# Reading a minibinder's interface with MPT63

The binder covers a broad surface of MPT63, an immunogenic protein from Mycobacterium. The site combines an exposed strand near the target's N terminus with neighbouring strands, loops and a short helical stretch, mixing hydrophobic and charged side chains.

Target sequence: MKFTRAAVKAAIGAAAVATATVFTAATASAVNPTIQRFGTTEQLVDGPLVTAYTVSNLQPSNVVIPGYPPAGKIWQADVTAVAQSGTVTPLVADFNARAGNGQNYRVIIPPQPAPNGLSDAPLAQGQQASGKIYFDVTGAPPDSVVYNDGVEDVLIWTTNA

Starting minibinder, 91 residues: LSGNREALEEVLRSGADVLVLRVEDEMRSEDDWYDFRREFRLAVREAREEGFDWFVVAFPDGGIFLARVEELLVRQALREFRRVFERLRRR

Predicted starting complex, target first:
Amino acid sequence: MKFTRAAVKAAIGAAAVATATVFTAATASAVNPTIQRFGTTEQLVDGPLVTAYTVSNLQPSNVVIPGYPPAGKIWQADVTAVAQSGTVTPLVADFNARAGNGQNYRVIIPPQPAPNGLSDAPLAQGQQASGKIYFDVTGAPPDSVVYNDGVEDVLIWTTNA
Amino acid sequence: LSGNREALEEVLRSGADVLVLRVEDEMRSEDDWYDFRREFRLAVREAREEGFDWFVVAFPDGGIFLARVEELLVRQALREFRRVFERLRRR
């Protein structure tokens, strides 16, 4: 999938338009994820917005997810999300299961809501939601759940912390 | 966001520093969504680190997302983009 980035700025005194510059991300100081055992509450901070997540019970599942034929073994985890500061929206797509060998399994986003699935409806401050997230495990069994924002790991729940 | 083309024209006339992310292809799959999510967050990081005033996403259907960089709420924007993605992939 193709994207174009372009910088646009007015020149004063000289006609200059900043064009898109491809930034090669030379590895800077990496942001370290928060790593805790399953059942621990971890905070996701996004400016003024704070979501507290608790993830537990990562295990194989016999669930049938309508409209999603599994390629491997379905696994599940329990998630509780609390709006600690501001109105927050749980981004379920950011959850992954991960194996010790580094193999990564994205959360299943089925065409219909998964059984007992975590809602992604907005939470007003002080409200919470609980539900399940599911993974299609086609390789090594996972030992952690990882919140990844699309660029980096942010929060990790693991058996080996 | 309806009406954002007019607001973008005002911003461009003001001489503000604007970072534009153009989505060149229609998003049709979950992989396209995850690619977009990654590119969006990388673009926002660039806009913040390089000190841009405004951030823009331009979609293939002509849709414009416009926000001041310092006021941008990434997760709220991503929820709105997810709704747009689901609308765009309908046939």

The binder's first strand pairs with the target backbone from Lys2 to Val8. Its second helix runs past target Phe3, Asp94 and Asp149, and its third lies near target Asp46, Thr89 and Leu91.

All structures here, and all verdicts on whether a swap helps, hurts or preserves binding, are computed rather than measured. Each variant is built from and compared with the parent sequence, the best design so far.

## 1. E24Q+R45I+L78R

This variant ranks far lower, and the starting design remains the parent. In that parent, binder Glu24 pairs with the backbone of target Lys2 and hydrogen-bonds to Thr4, binder Arg45 forms a salt bridge with target Glu152, and binder Leu78 rests on target Leu91. The swaps remove two charges and place a new one by a hydrophobic contact. No reliable pose emerges, so the damage cannot be localized.

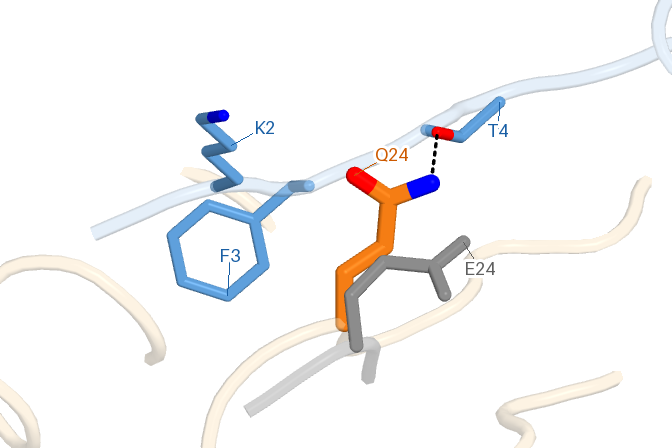
E24Q beside target Lys2, Phe3 and Thr4, with the old side chain gray, the new one orange and target residues blue. In every panel, a dashed line is a polar contact in that particular model; the text follows the consensus of the predictions, so the two can differ.

## 2. R79G

Predicted binding is much stronger, and this becomes the parent sequence. Binder Arg79 lies against target Thr89 and Pro122 and hydrogen-bonds to the Asp120 backbone, whereas glycine only grazes Thr89 and Leu91. Lost contacts alone cannot explain a gain. Removing a bulky side chain may let the binder settle differently: binder Arg37 trades its bond to the target Ala93 backbone for one to Asn148, and now lies against Asp149 and Gly150.

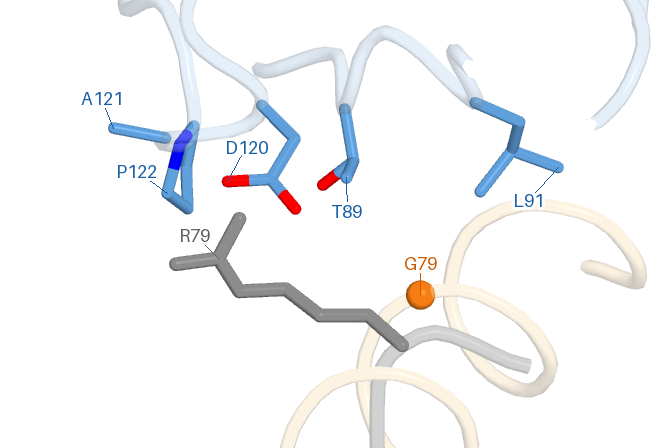
R79G with target Thr89, Leu91, Asp120, Ala121 and Pro122.

## 3. R75H

The variant ranks level with the parent, which is kept. Histidine preserves the arginine's packing against target Leu44, Asp46 and Leu91 and its backbone hydrogen bond to Asp46, but gives up salt bridges to Asp46 and Asp149. Those charge pairs appear dispensable.

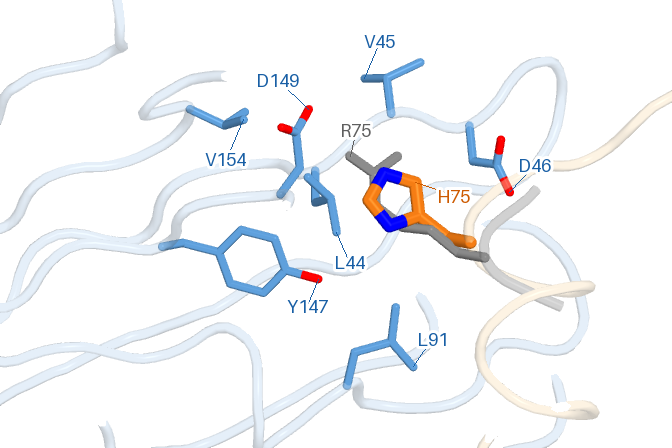
R75H among target Leu44, Asp46, Leu91 and Asp149.

## 4. M27I

This swap scores below the parent and is dropped. Both side chains sit against target Met1 from a binder loop. Branched isoleucine is less adaptable than methionine, but the contacts do not explain the decline.

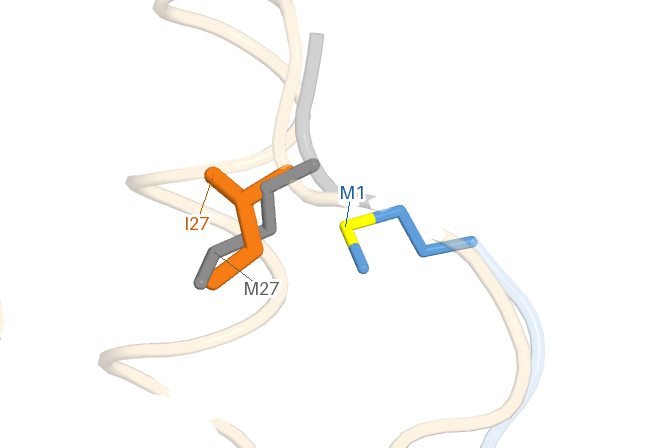
M27I next to target Met1.

## 5. E30V+R41N+R75H

Together these swaps rank higher, and all three are carried forward. Binder Val30 offers target Ile109 a hydrophobic partner in place of glutamate. Binder Asn41 replaces a salt bridge to target Asp149 with a hydrogen bond to its backbone, which binder Arg37 now also reaches. Binder His75 again keeps its packing without the salt bridges. Since R75H alone changes little, the other swaps are likelier sources of the gain, though neither is isolated.

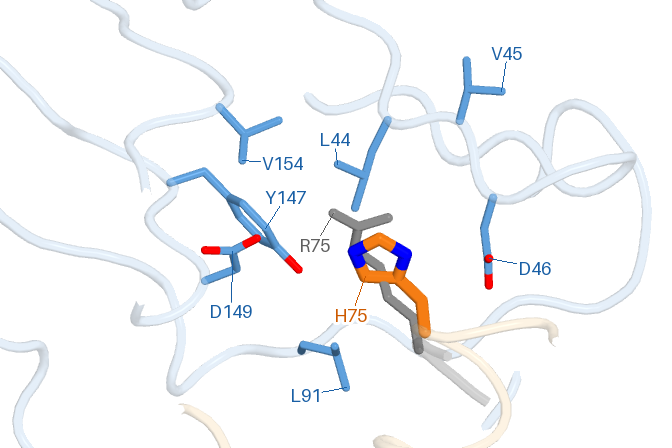
R75H with target Leu44, Val45, Asp46, Leu91 and Asp149.

## 6. R37V+V74L+R83E

The variant is predicted to bind much more weakly and is discarded. Binder Arg37 forms a salt bridge with target Asp94 and hydrogen-bonds to the Asn148 and Asp149 backbones; short, nonpolar valine can do neither. Binder Leu74 touches target Asp46 but loses the backbone bond that valine makes. Binder Glu83 gives up the arginine's contacts with target Thr89 and Pro122. Any of these losses could contribute.

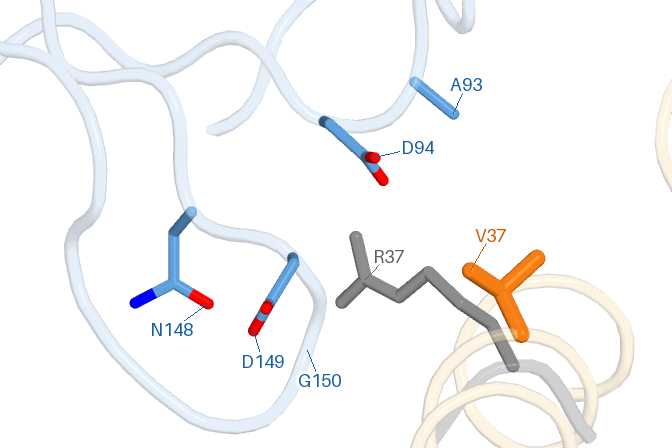
R37V facing target Asp94, Asn148 and Asp149.

## 7. R37A

On its own, this swap scores far below the parent, which stays. Alanine only brushes target Asp149, leaving the arginine's salt bridge and backbone hydrogen bonds unmade. Binder Arg37 therefore seems valuable despite sitting near the like charge of target Arg106, probably because its long, positive side chain reaches several oxygen atoms at once. Its loss may also account for much of the previous result.

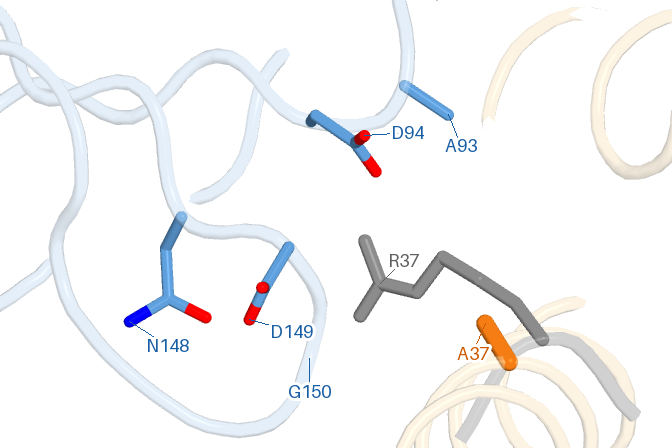
R37A with target Ala93, Asp94, Asn148, Asp149 and Gly150.

## 8. V18E+D32N+V74F

Predicted binding is far weaker, so the parent is unchanged. Binder Glu18 still pairs with the backbone of target Val8, binder Asn32 still touches target Met1, and binder Phe74 keeps the backbone bond to target Asp46. However, binder Leu12 loses Val8, and binder Arg37 loses its bond to the Asp149 backbone. A charge beside hydrophobic Val8, replacing a good strand former, may be costly, but the contacts identify no clear culprit.

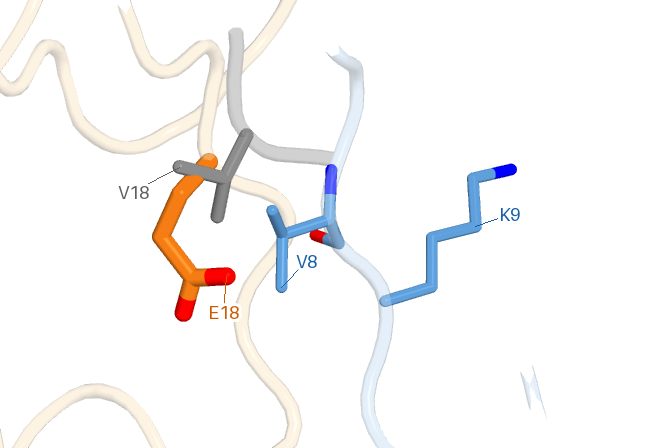
V18E beside target Val8 and Lys9.

## 9. L12V+N41R+H75R

This combination ranks far lower and is set aside. The shorter binder Val12 no longer reaches target Val8. Both restored arginines form salt bridges with target Asp149, while the bonds from binder positions 37 and 41 to its backbone disappear. Extra charge pairs evidently do not guarantee a better interface, although the loss at Val8 prevents blaming the arginines alone.

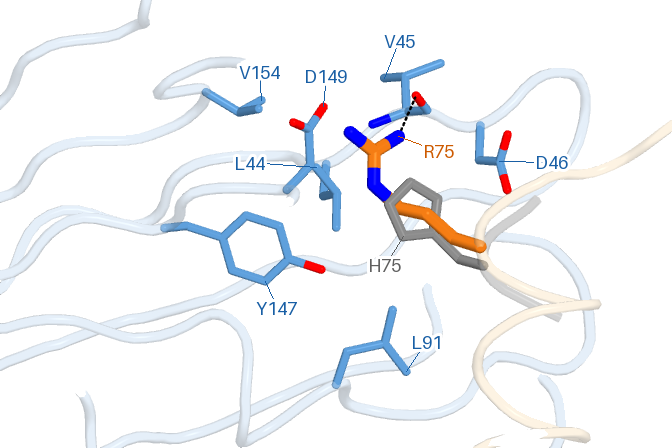
H75R near target Leu44, Asp46, Leu91 and Asp149.

## 10. L19Y+V20I+L78F

Predicted binding is essentially unchanged, and the parent is retained. Binder Tyr19 keeps target Arg5 and exchanges Ala7 for Phe23. Binder Ile20 preserves strand pairing with target Ala6 and adds packing there. Binder Phe78 loses the leucine's contact with target Leu91. Either the changes are individually small or they cancel.

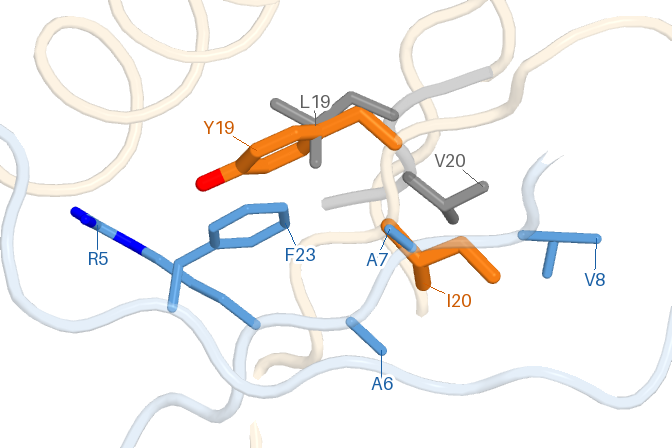
V20I and L19Y along target Arg5, Ala6, Ala7, Val8 and Phe23.

## 11. M27I+E49R+R82F

The variant scores above the parent and replaces it. Binder Arg82 hardly engages the target, whereas Phe82 settles against target Leu91, Ala93 and Ile109, a hydrophobic patch suited to an aromatic ring. Binder position 49 remains peripheral, and binder Ile27 still touches target Met1. Phe82 is the most plausible contributor, but it is not tested alone. M27I, unfavorable by itself earlier, is carried along.

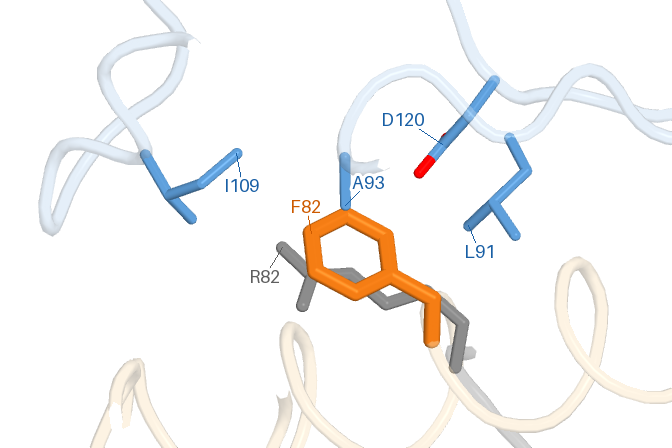
R82F with target Leu91, Ala93, Ile109 and Asp120.

## 12. D32G+F36M+R37K

These swaps rank lower and are not kept. Binder Gly32 nearly loses target Met1, while binder Met36 maintains contact with target Phe3 without an aromatic ring. Binder Lys37 retains the salt bridge to target Asp94 and the Asn148 backbone bond, but bonds to the backbone of Ala93 instead of Asp149. Lysine may imitate arginine imperfectly, and glycine may also loosen the helix.

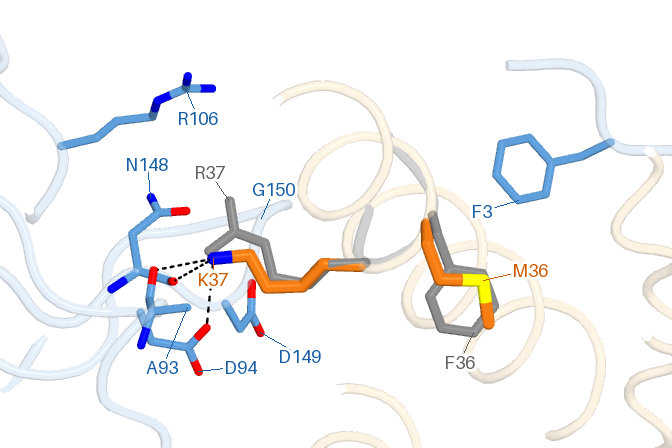
R37K and F36M with target Phe3, Asp94, Arg106, Asn148 and Asp149.

## 13. F36L+F52M+L78P

The variant scores about the same, leaving the parent in place. Binder Leu36 still lies against target Phe3, suggesting that an aromatic ring is optional. Binder Met52 keeps target Ala7 and adds Lys9. Binder Pro78, like the leucine in this parent, scarcely meets target Leu91, and proline's tendency to disrupt helices brings no evident net penalty.

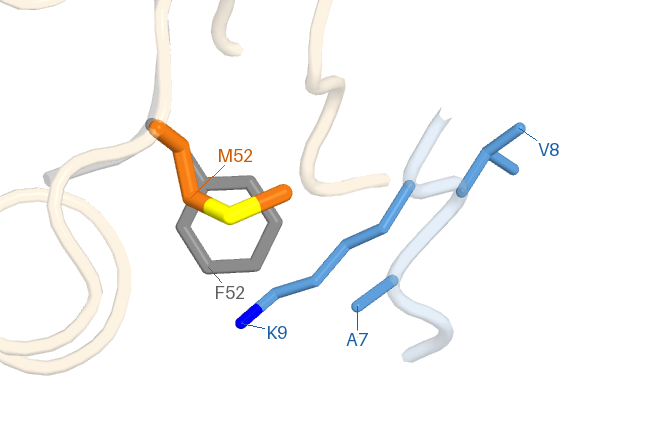
F52M beside target Ala7, Val8 and Lys9.

## 14. H75R+Q76R+E80A

Predicted binding holds steady, and the parent stays. Binder Arg75 adds contact with target Leu91 and a bond to the Val45 backbone. Binder Arg76 keeps target Leu49 and bonds to the Thr87 backbone, but surrenders the glutamine's contacts with Asp46, Val88 and Thr89. Binder position 80 contributes little before or after. Gains and losses may balance.

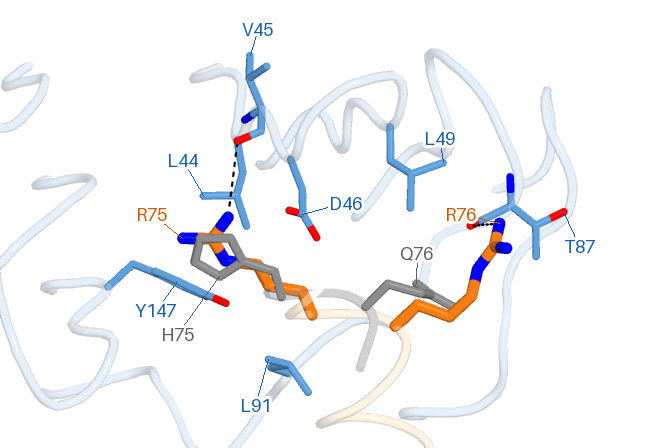
H75R and Q76R with target Leu44, Val45, Asp46, Leu49, Thr87 and Leu91.

## 15. F36R

This single swap is predicted to bind far more weakly and is rejected. Binder Arg36 still touches target Phe3, but brings positive charge to that hydrophobic contact and near Lys2. Binder Asp25 loses its bond to the Lys2 backbone, and binder Ile27 and Asp32 leave target Met1. Given the tolerance of leucine, the position seems to need hydrophobic character to hold the target's N terminus in place.

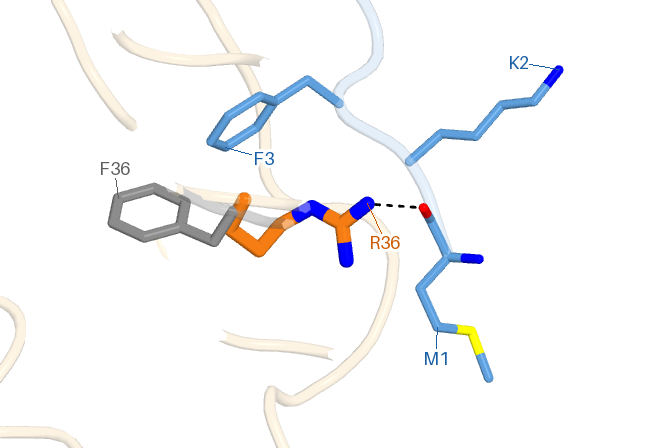
F36R next to target Met1, Lys2 and Phe3.

## 16. R37K+E80P+R90V

The result falls far below the parent, which is retained. Binder Lys37 keeps the salt bridge to target Asp94 and the Asn148 backbone bond, yet again lacks the bond to the Asp149 backbone. Binder Pro80 makes no lasting contact and could distort its helix. Binder Val90 touches target Pro111, whereas the arginine touches Pro113. Both lysine variants decline, but accompanying swaps leave lysine's share uncertain.

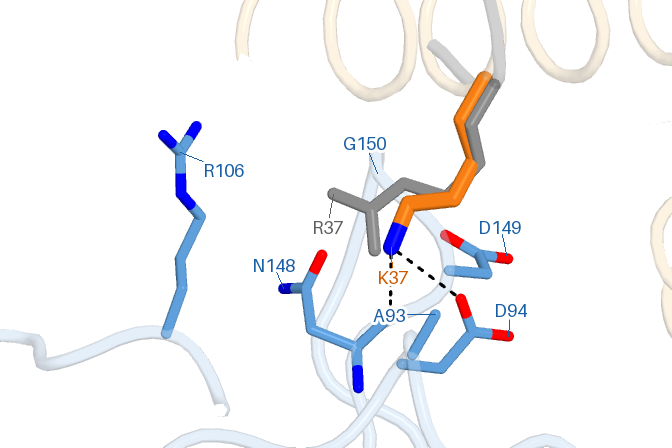
R37K among target Asp94, Arg106, Asn148 and Asp149.

## 17. L19W+E26F+R89V

Predicted binding is much weaker, and the swaps are dropped. The binder adopts a different pose. Binder Trp19 skims target Gly13 instead of Ala6 and Ala7, and binder Phe26 loses a faint contact with target Met1. Binder Val89 cannot make the arginine's hydrogen bonds to the backbones of target Ile109 and Pro110. With the whole pose changed, cause and consequence are hard to separate.

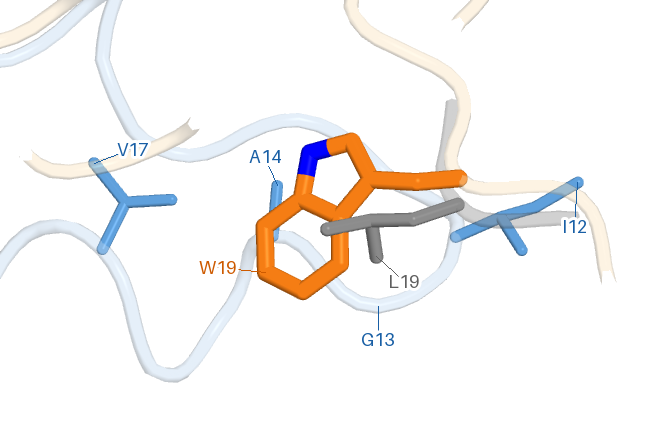
L19W near target Ile12, Gly13, Ala14 and Val17, with the old binder laid onto the new pose.

## 18. D32I

The variant ranks alongside the parent and is not adopted. Binder Ile32 gives up the aspartate's contact with target Met1 and only brushes Lys2 and Phe3. Some binder strand packing against target Phe3 and Thr4 also fades. The aspartate itself appears unnecessary.

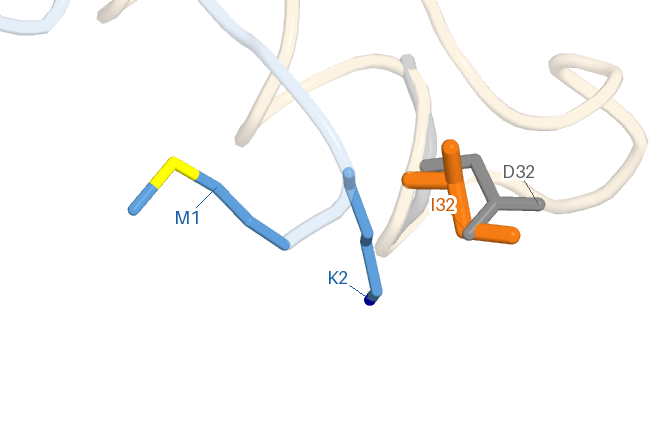
D32I beside target Met1 and Lys2.

## What MPT63 wants from a binder

The best design is variant 11, carrying M27I+E30V+R41N+E49R+R75H+R79G+R82F. It ranks far higher than the start, with a confidently predicted interface.

Final sequence: LSGNREALEEVLRSGADVLVLRVEDEIRSVDDWYDFRREFNLAVREARREGFDWFVVAFPDGGIFLARVEELLVHQALGEFFRVFERLRRR

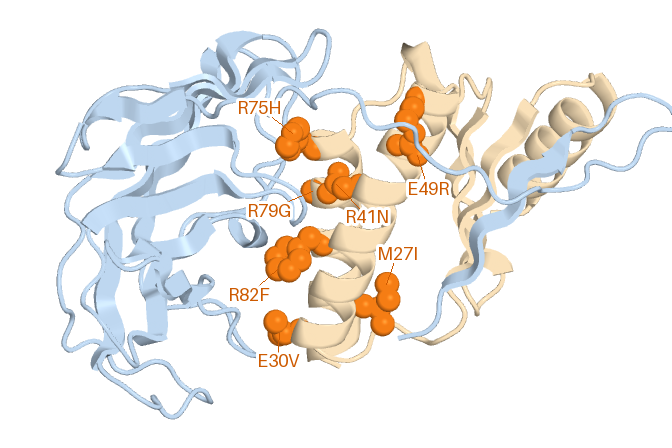
The final complex, with the target pale blue, the binder pale orange and side chains that differ from the start as orange spheres.

The predictions favor a binder strand, through positions 18, 20, 22 and 24, paired with the target's N-terminal backbone. Beside it, binder position 36 needs a hydrophobic side chain such as phenylalanine or leucine against target Phe3. Binder position 37 favors arginine, reaching target Asp94 and the backbone around Asn148 and Asp149.

On the third helix, glycine is strongly preferred to arginine at binder position 79, while position 75 accepts histidine or arginine against target Leu44 and Asp46. Phenylalanine at binder position 82, valine at 30 and asparagine at 41 suit their surroundings, though their support comes only from combined swaps.

The clearest things to avoid are a short nonpolar residue at binder position 37, arginine at 36 and a return to arginine at 79. More tentatively, the predictions favor keeping binder Leu12 and Val18 by target Val8, and binder Arg89 by the target backbone at Ile109 and Pro110. Additional salt bridges to target Asp149 offer no dependable predicted gain.